Biochemist: The target is the head-to-tail stopper from Actinomycetes: MTFPFPAGETVTVVRAPLVDDGYGNQARDWPAAARTPHDGCAVAQGSRGGEAFTGDRNAVLSDLQVFMRPGADVVATDRLEVRGRTYEVVGEPFDWSSPFTGVRFGTVVYCNRVEG

The starting binder is this nanobody: EVQLLESGGGEVQPGGSLRLSCAASGFSFSYYIMSWYRQAPGKQREWVSTILASGITMYAESVKGRFTISRDNAKNTLYLQMSSLRAEDTAVYYCAKLQPRRRGSSSGPSDYWGQGTLVTVKP

A model of the two together, with the target as the first chain:
Amino acid sequence: MTFPFPAGETVTVVRAPLVDDGYGNQARDWPAAARTPHDGCAVAQGSRGGEAFTGDRNAVLSDLQVFMRPGADVVATDRLEVRGRTYEVVGEPFDWSSPFTGVRFGTVVYCNRVEG
Amino acid sequence: EVQLLESGGGEVQPGGSLRLSCAASGFSFSYYIMSWYRQAPGKQREWVSTILASGITMYAESVKGRFTISRDNAKNTLYLQMSSLRAEDTAVYYCAKLQPRRRGSSSGPSDYWGQGTLVTVKP
Repeated sequence: MTFPFPAGETVTVVRAPLVDDGYGNQARDWPAAARTPHDGCAVAQGSRGGEAFTGDRNAVLSDLQVFMRPGADVVATDRLEVRGRTYEVVGEPFDWSSPFTGVRFGTVVYCNRVEG
Repeated sequence: EVQLLESGGGEVQPGGSLRLSCAASGFSFSYYIMSWYRQAPGKQREWVSTILASGITMYAESVKGRFTISRDNAKNTLYLQMSSLRAEDTAVYYCAKLQPRRRGSSSGPSDYWGQGTLVTVKP
């Protein structure tokens, strides 16, 4: 088994620090975000729109599915840059692994495009 | 209800070829990672191959170069093309829909398995 994929693409994890807004609230400082490239990722179309036609109520609605190496440092509050566009992570990243051998297939991140 | 039905098993001489199929229903097939596993008599079930929703494939080292996993999303069917078969490939082969797990968890929703199809490679 080989991961990352030789024909994969780079997906950048964008992580904004929390800052005080001067009024006791916290906000994400996206201009100051740290950017960490992850090579060898696979990107597939997400389930947005398709779930209504199939009736699969358990599917995560998203614009993209991003497959990253096992243990990728990505969390629910991150954004992803994919092909020059910014996406926000939907829910928590997921792991797939073999229940019998311990083989880790990767981290799956569902994400939606950020408008604007 | 999720259903997985394997077919295509049988007896074959060493060096022969077989194509296994897995007919899937009850879920949005094209959005999920699909895998083949096998279990030889007296042994633990072992991973054979996985295909991602994107179509990218992965193989156990013991089958790499001899087996090809593929999927036909229009037919909701997973395939395993096996060639250069050896006696040690004799096993029941299972189609699996593995459920993603919340990161850091060793537990999660139960995976779905087919009934299996027997492949016997004669000595």

Structural biologist: All the structures and binding outcomes here are predictions, with no experiment behind them.

Biochemist: Numbering sequentially along each chain, binder Arg101 in CDR3 makes a backbone-to-backbone hydrogen bond with target Asp95. Tell me whether R101W affects binding.

Structural biologist: It seems to: predicted binding weakens greatly, and no reliable pose emerges. Tryptophan could make the same backbone bond, so its bulk or the lost charge may be responsible. The starting binder remains the parent sequence, on which new designs are built.

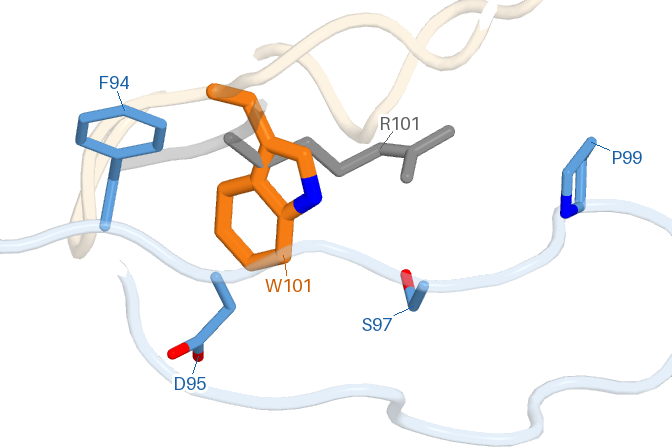
R101W near target Phe94, Asp95, Ser97 and Pro99, with the old side chain gray, the new one orange and target residues blue. These views use one predicted model apiece and draw its polar contacts as dashes; the discussion ignores those that don't recur across predictions.

Biochemist: Binder Ile33 rests on target Phe67 and Trp96, Ser54 grazes target residues 42 to 44, and Met58 contacts target Met1, Phe3, Phe5 and Phe105. After I33M+S54I+M58V, is binding more or less avid?

Structural biologist: Less avid, the prediction suggests, and the binder's placement is uncertain. Reshaping two side chains that meet aromatic rings may spoil their fit, but no single replacement can be blamed.

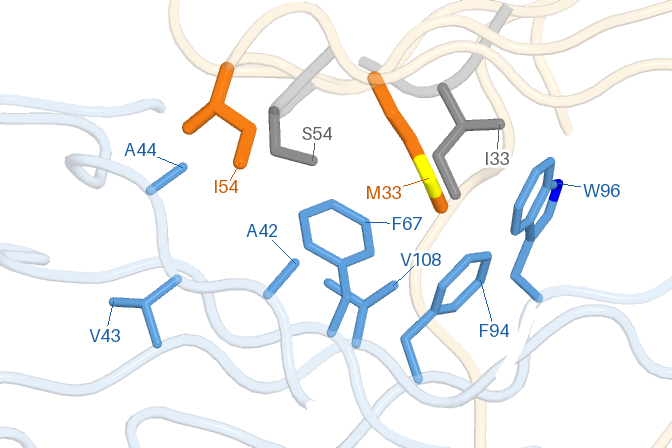
I33M and S54I near target Ala42, Ala44, Phe67 and Trp96.

Biochemist: Binder Ser28 brushes target Glu51 and Asp56, while Arg103 lies against target Asp95 and hydrogen-bonds to the backbone of Ala72 and Val74. Would S28N+R103S hold the target more firmly?

Structural biologist: No, much less firmly in the model, with no dependable pose. Serine lacks arginine's reach and charge, a plausible cost, although Asn28 may contribute.

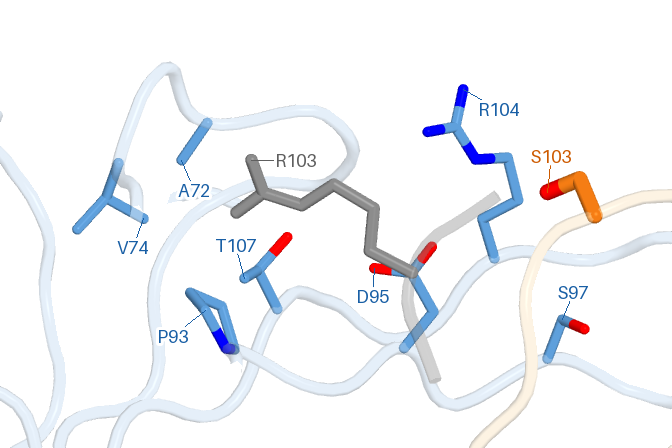
R103S laid onto the parent's pose, near target Ala72, Val74 and Asp95.

Biochemist: Binder Ser30 in CDR1 has no consistent contact with the target. Tell me whether S30R makes a difference.

Structural biologist: It seems to: predicted binding improves greatly, making this the parent sequence. Arg30 only grazes target Glu51. Binder Ser28 and Gln44 gain hydrogen bonds to the target backbone at Phe53 and Phe100 respectively, and binder Tyr32 settles against target Asp56, though binder Tyr37 loses its bond to target Ser98. A positive charge may suit this acidic target loop and help seat CDR1.

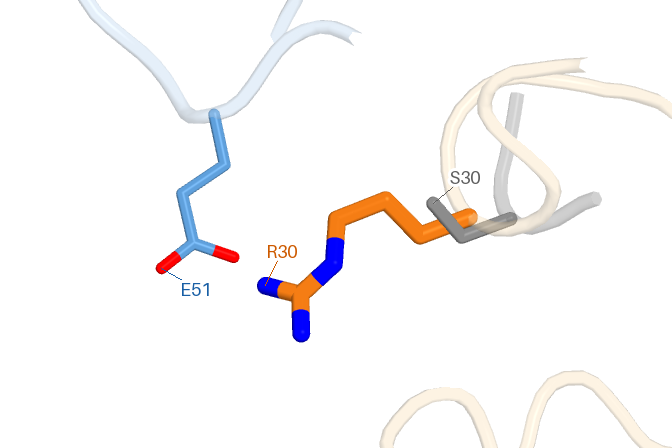
S30R beside target Glu51.

Biochemist: Binder Ser28 now bonds to the backbone of target Phe53 and, through its own backbone, to target Asp56. After S28T, is binding more or less avid?

Structural biologist: Less avid, as modelled. Thr28 makes neither bond and just brushes target Ala52. Threonine keeps the hydroxyl, but its extra methyl group may alter how this stretch sits against the target.

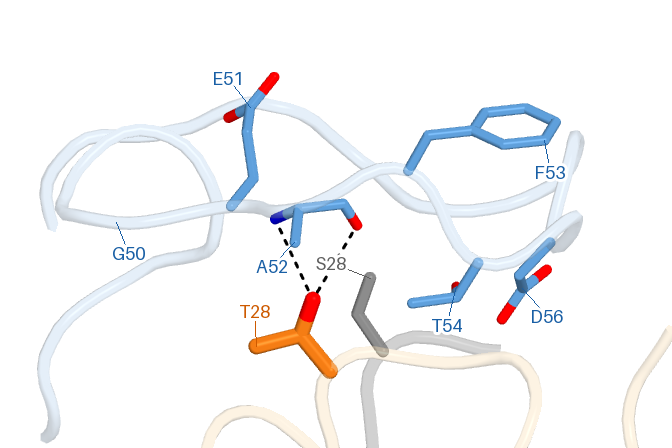
S28T near target Ala52, Phe53 and Asp56.

Biochemist: Binder Leu52 in CDR2 lies against target Phe5 and Phe67. Would S28T+L52P, which also changes that hydrogen-bonding serine, give a firmer hold?

Structural biologist: No, a far weaker one is predicted, without a trustworthy pose. Threonine is already unfavorable alone, and proline probably adds trouble by removing leucine's reach and constraining the backbone.

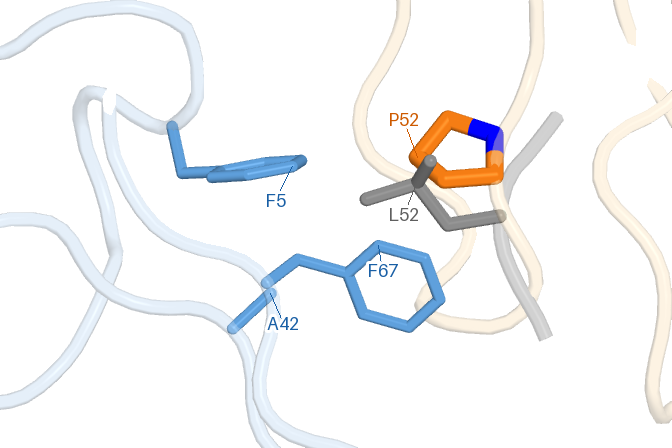
L52P near target Phe5, Ala42 and Phe67.

Biochemist: Binder Phe27 lightly contacts target Phe53 and Asp56, Leu52 meets target Phe5 and Phe67, and Arg101 pairs with the backbone of target Asp95. Tell me whether F27E+L52W+R101D affects binding.

Structural biologist: It seems to: computed binding weakens sharply, and the pose is unresolved. Both new carboxylates could be repelled by target aspartates, and tryptophan could crowd the leucine site. These effects cannot be separated.

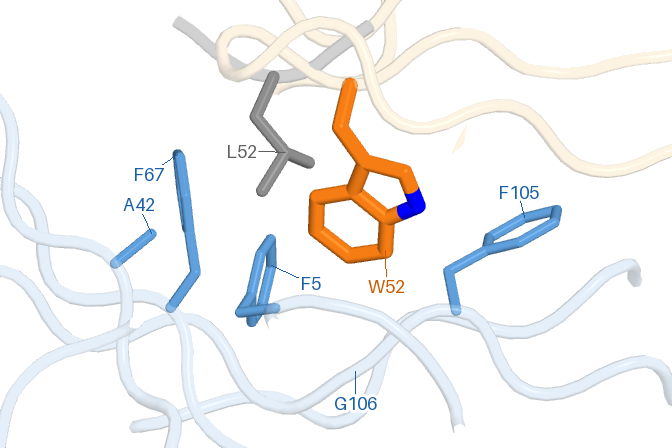
L52W near target Phe5, Phe67 and Phe105.

Biochemist: Binder Ile56 contacts target Phe5 and Ala42, while Arg102 and Asp111 skim target Phe94 and Pro99 respectively. After I56P+R102K+D111Y, is binding more or less avid?

Structural biologist: More avid, by prediction, and all three enter the parent sequence. Tyr111 rests on target Pro99 and hydrogen-bonds to the backbone of Ser97. Binder Pro56 keeps only the Phe5 contact, and Lys102 has no stable partner. Binder Pro100 gains target Val60 and Tyr110, and Arg103 gains target Glu92. An aromatic ring suits a proline surface, so tyrosine may help, though this design doesn't isolate it.

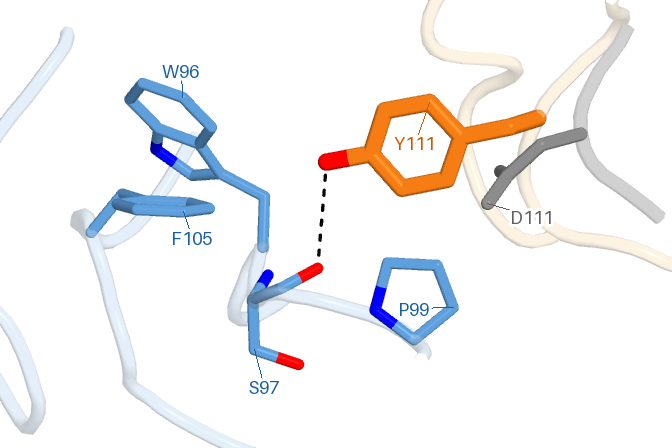
D111Y near target Trp96, Ser97, Pro99 and Phe105.

Biochemist: In this parent sequence, binder Ser28 retains its backbone bond to target Asp56. Would S28T hold more firmly here?

Structural biologist: No, the predicted hold is much weaker. Thr28 trades that bond for contact with target Phe53. CDR3 changes too: binder Lys102 reaches target Arg57 and Ala59, while binder Pro100 leaves target Val60. The branched side chain may disturb the fit well beyond its own position.

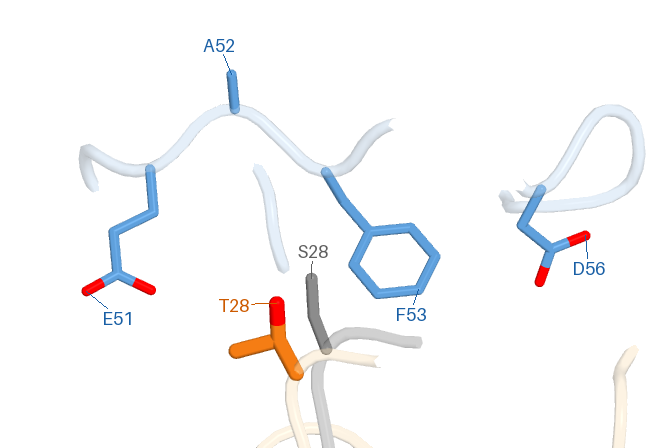
S28T near target Glu51, Ala52, Phe53 and Asp56.

Biochemist: Binder Gly26 grazes target Gly55 and Asp56, and Ala53 sits at the edge of target Ala44, Gln65 and Phe67. Tell me whether G26E+A53L affects binding.

Structural biologist: It seems to: modelled binding weakens. Glu26 brushes target Phe53, and Leu53 lies against target Gln65, bonding to it through the binder backbone. Binder Tyr31 loses its own bond to Gln65 and its contact with target Gln45. The new contacts may displace better ones, or glutamate may be unwelcome beside the acidic loop.

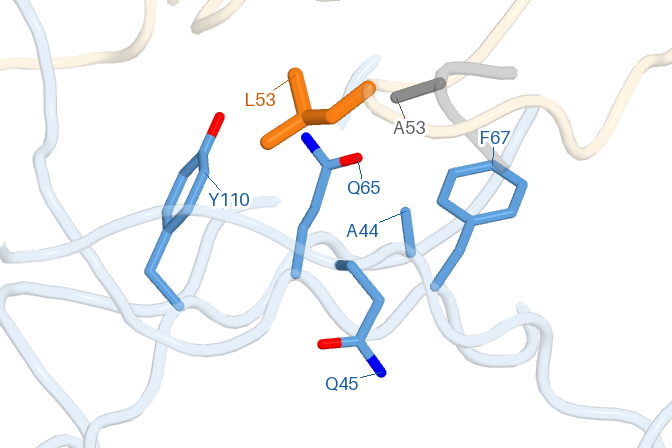
A53L near target Ala44, Gln45, Gln65 and Phe67.

Biochemist: Binder Tyr111 engages target Ser97 and Pro99. After Y111A, is binding more or less avid?

Structural biologist: Far less avid in the prediction. Alanine loses the hydrogen bond and scarcely reaches Pro99, and binder Gln44 lets go of target Phe100. New contacts from binder Leu98 and Arg101 don't compensate. This single replacement suggests that the tyrosine side chain helps secure the target's Pro99 loop.

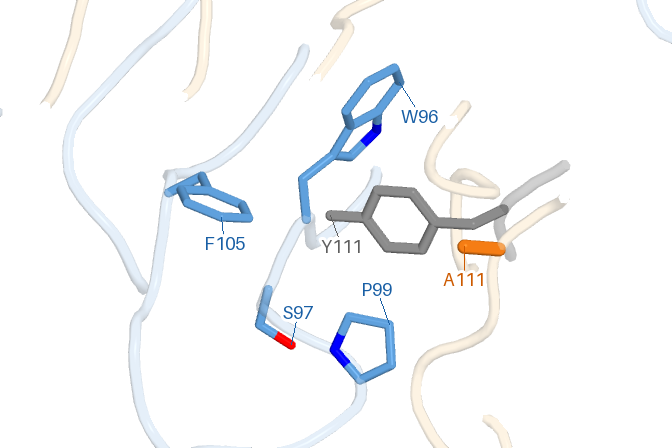
Y111A near target Trp96, Ser97 and Pro99.

Biochemist: Binder Tyr32 lies against target Asp56 and hydrogen-bonds to it. Would Y32K+Y111S, which also replaces the tyrosine on target Pro99, hold more firmly?

Structural biologist: No, far less firmly as computed, with no convincing pose. Lysine might seem a good partner for aspartate, and serine keeps a hydroxyl, but losing both rings probably outweighs that. Their separate costs are unknown.

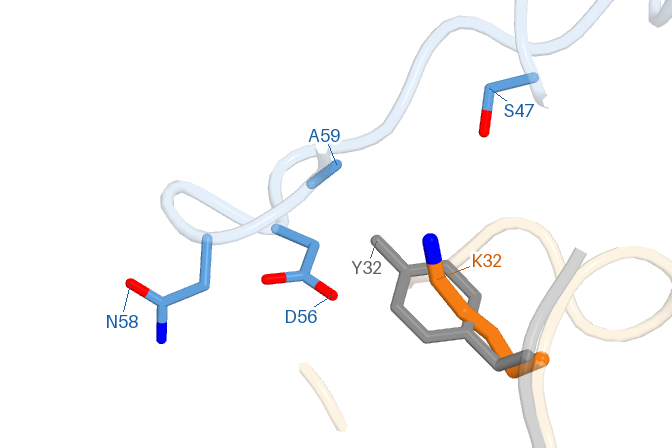
Y32K near target Ser47, Asp56, Asn58 and Ala59.

Biochemist: Binder Phe27 now rests on target Asp56, and Ser54 on target Ala44. Tell me whether F27L+S54K changes binding.

Structural biologist: It seems to: predicted binding falls steeply, and the binder shifts. Leu27 meets target Glu51 and Lys54 stays on target Ala44, but binder Ser28 and Tyr32 both lose target Asp56. Giving up that anchor probably matters, whichever replacement causes the movement.

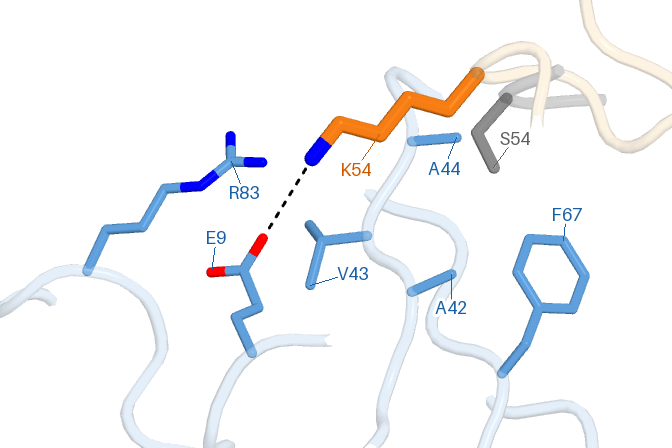
S54K near target Ala42, Val43, Ala44 and Phe67.

Biochemist: Y32F removes only the hydroxyl from the binder tyrosine that bonds to target Asp56. Is binding then more or less avid?

Structural biologist: Much less avid, the model indicates. Phe32 finds no lasting contact, and binder Ser28 also loses its bond to Asp56. The hydroxyl, a good donor for a carboxylate, appears to hold this part of CDR1 against the target.

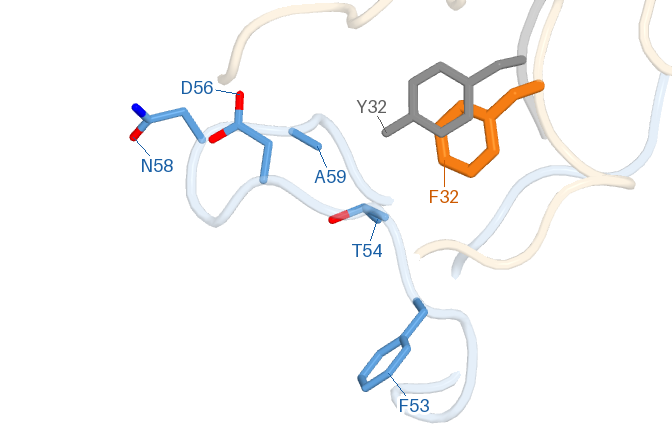
Y32F near target Phe53, Asp56 and Asn58.

Biochemist: Binder Met58 lies against target Phe5 and Trp96. Would M58Y give a firmer hold?

Structural biologist: No, a much looser one is expected. Tyr58 has no steady partner, the pose moves, and binder Ser28 and Tyr32 lose their bonds to target Asp56. Flexible methionine probably fits among the target's rings in a way that rigid tyrosine cannot.

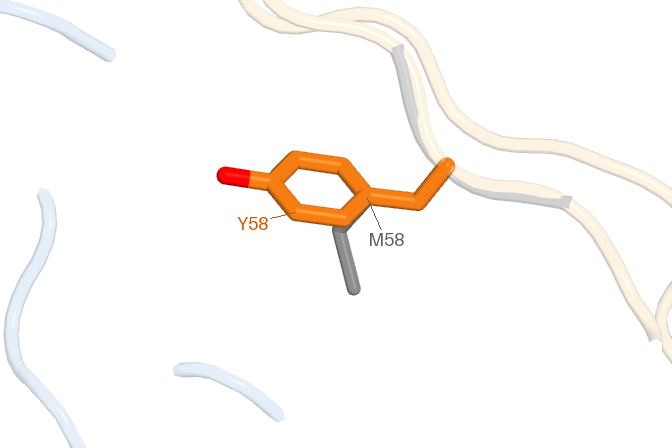
M58Y with the old binder laid onto the new pose, and no target residue close enough to draw.

Biochemist: Tell me whether S54R, at the binder serine touching target Ala44, affects binding.

Structural biologist: It seems to: predicted binding weakens greatly, and the binder cannot be placed reliably. Lysine and isoleucine here also belong to poorer designs, so room beside this target strand may be limited.

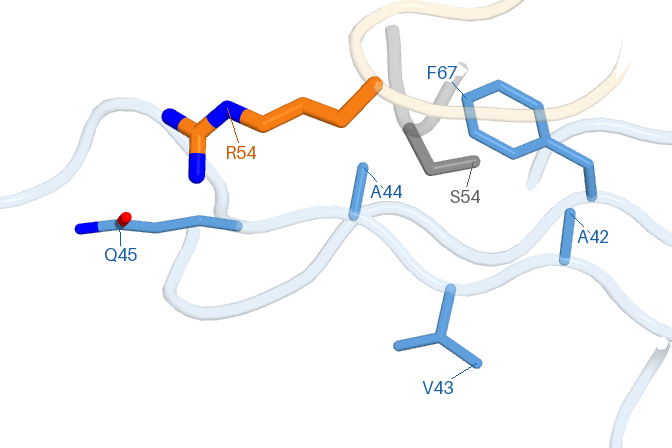
S54R laid onto the parent's pose, near target Ala42, Ala44 and Phe67.

Biochemist: Binder Ser28 bonds to target Asp56, Leu52 contacts target Phe5, Phe67 and Trp96, and Thr57 skims target Met1 and Phe5. After S28T+L52F+T57A, is binding more or less avid?

Structural biologist: Far less avid, by prediction. Thr28 keeps the Asp56 bond this time and adds one to target Thr54, while Ala57 grazes target Phe5. Phe52 retains only target Phe67, and binder Ile33 loses target Trp96. Poorer aromatic packing may outweigh the added bond, and CDR1 again rearranges, with binder Tyr31 leaving target Gln45 and Gly46.

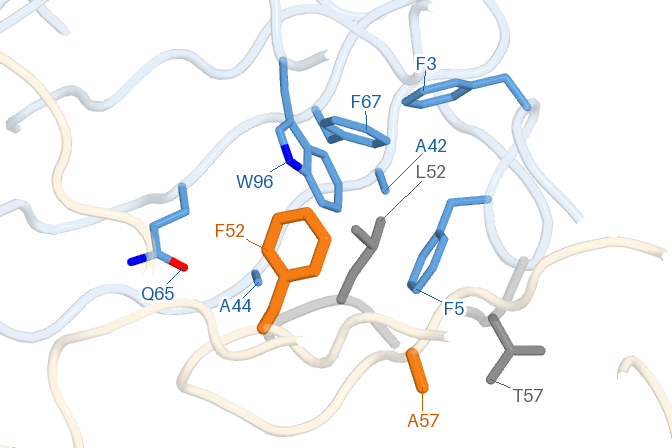
L52F and T57A near target Phe3, Phe5, Phe67 and Trp96.

Biochemist: Binder Pro56 touches target Phe5, and binder Gly108 has no regular contact. Would P56N+G108Q hold the target more firmly?

Structural biologist: Yes, far more firmly in the prediction, so both are kept. Asn56 contacts target Phe5 and Ala42, while Gln108 stays free of steady contacts. Either could change loop flexibility, but the contacts alone don't explain so large a gain.

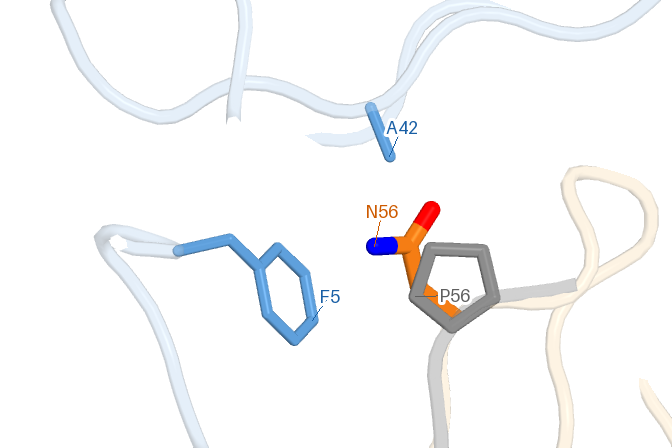
P56N beside target Phe5 and Ala42.

Biochemist: Which design is best overall?

Structural biologist: That one, which carries S30R+I56N+R102K+G108Q+D111Y relative to the start. Its interface is confidently modelled and its predicted binding far better: EVQLLESGGGEVQPGGSLRLSCAASGFSFRYYIMSWYRQAPGKQREWVSTILASGNTMYAESVKGRFTISRDNAKNTLYLQMSSLRAEDTAVYYCAKLQPRKRGSSSQPSYYWGQGTLVTVKP

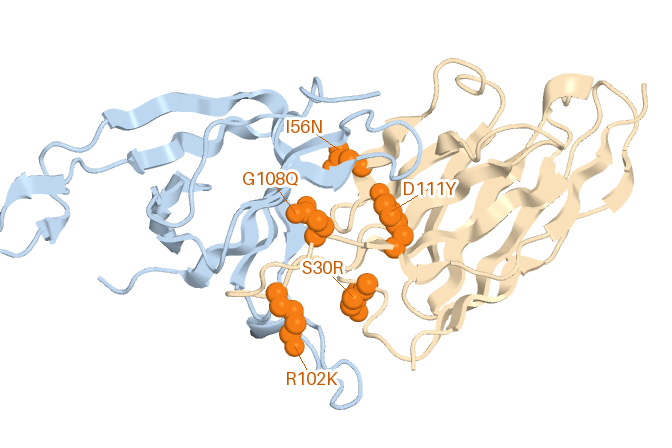
The whole final complex, with the target pale blue, the binder pale orange and side chains that differ from the start as orange spheres.

Biochemist: What does this target want from a binder?

Structural biologist: The predictions favor medium-sized, nonaromatic hydrophobic side chains at binder Ile33, Leu52 and Met58, against the target's aromatic patch of Phe5, Phe67, Trp96 and Phe105. Beside them, they favor small residues at 53 and 54, and Asn56 together with Gln108.

At the target's acidic loop, they favor binder Arg30, with Ser28 and the Tyr32 hydroxyl securing target Asp56. Around target Pro99 and Phe100, they favor binder Tyr111, alongside framework residues Tyr37, Gln44, Arg45 and Trp113, whose importance is inferred only from contacts.

On the binder, they disfavor threonine at 28, long basic side chains at 54, tyrosine at 58, tryptophan at 101, and removing the tyrosine at 32 or 111. Every design replacing Leu52 also fares poorly, though always with other replacements present.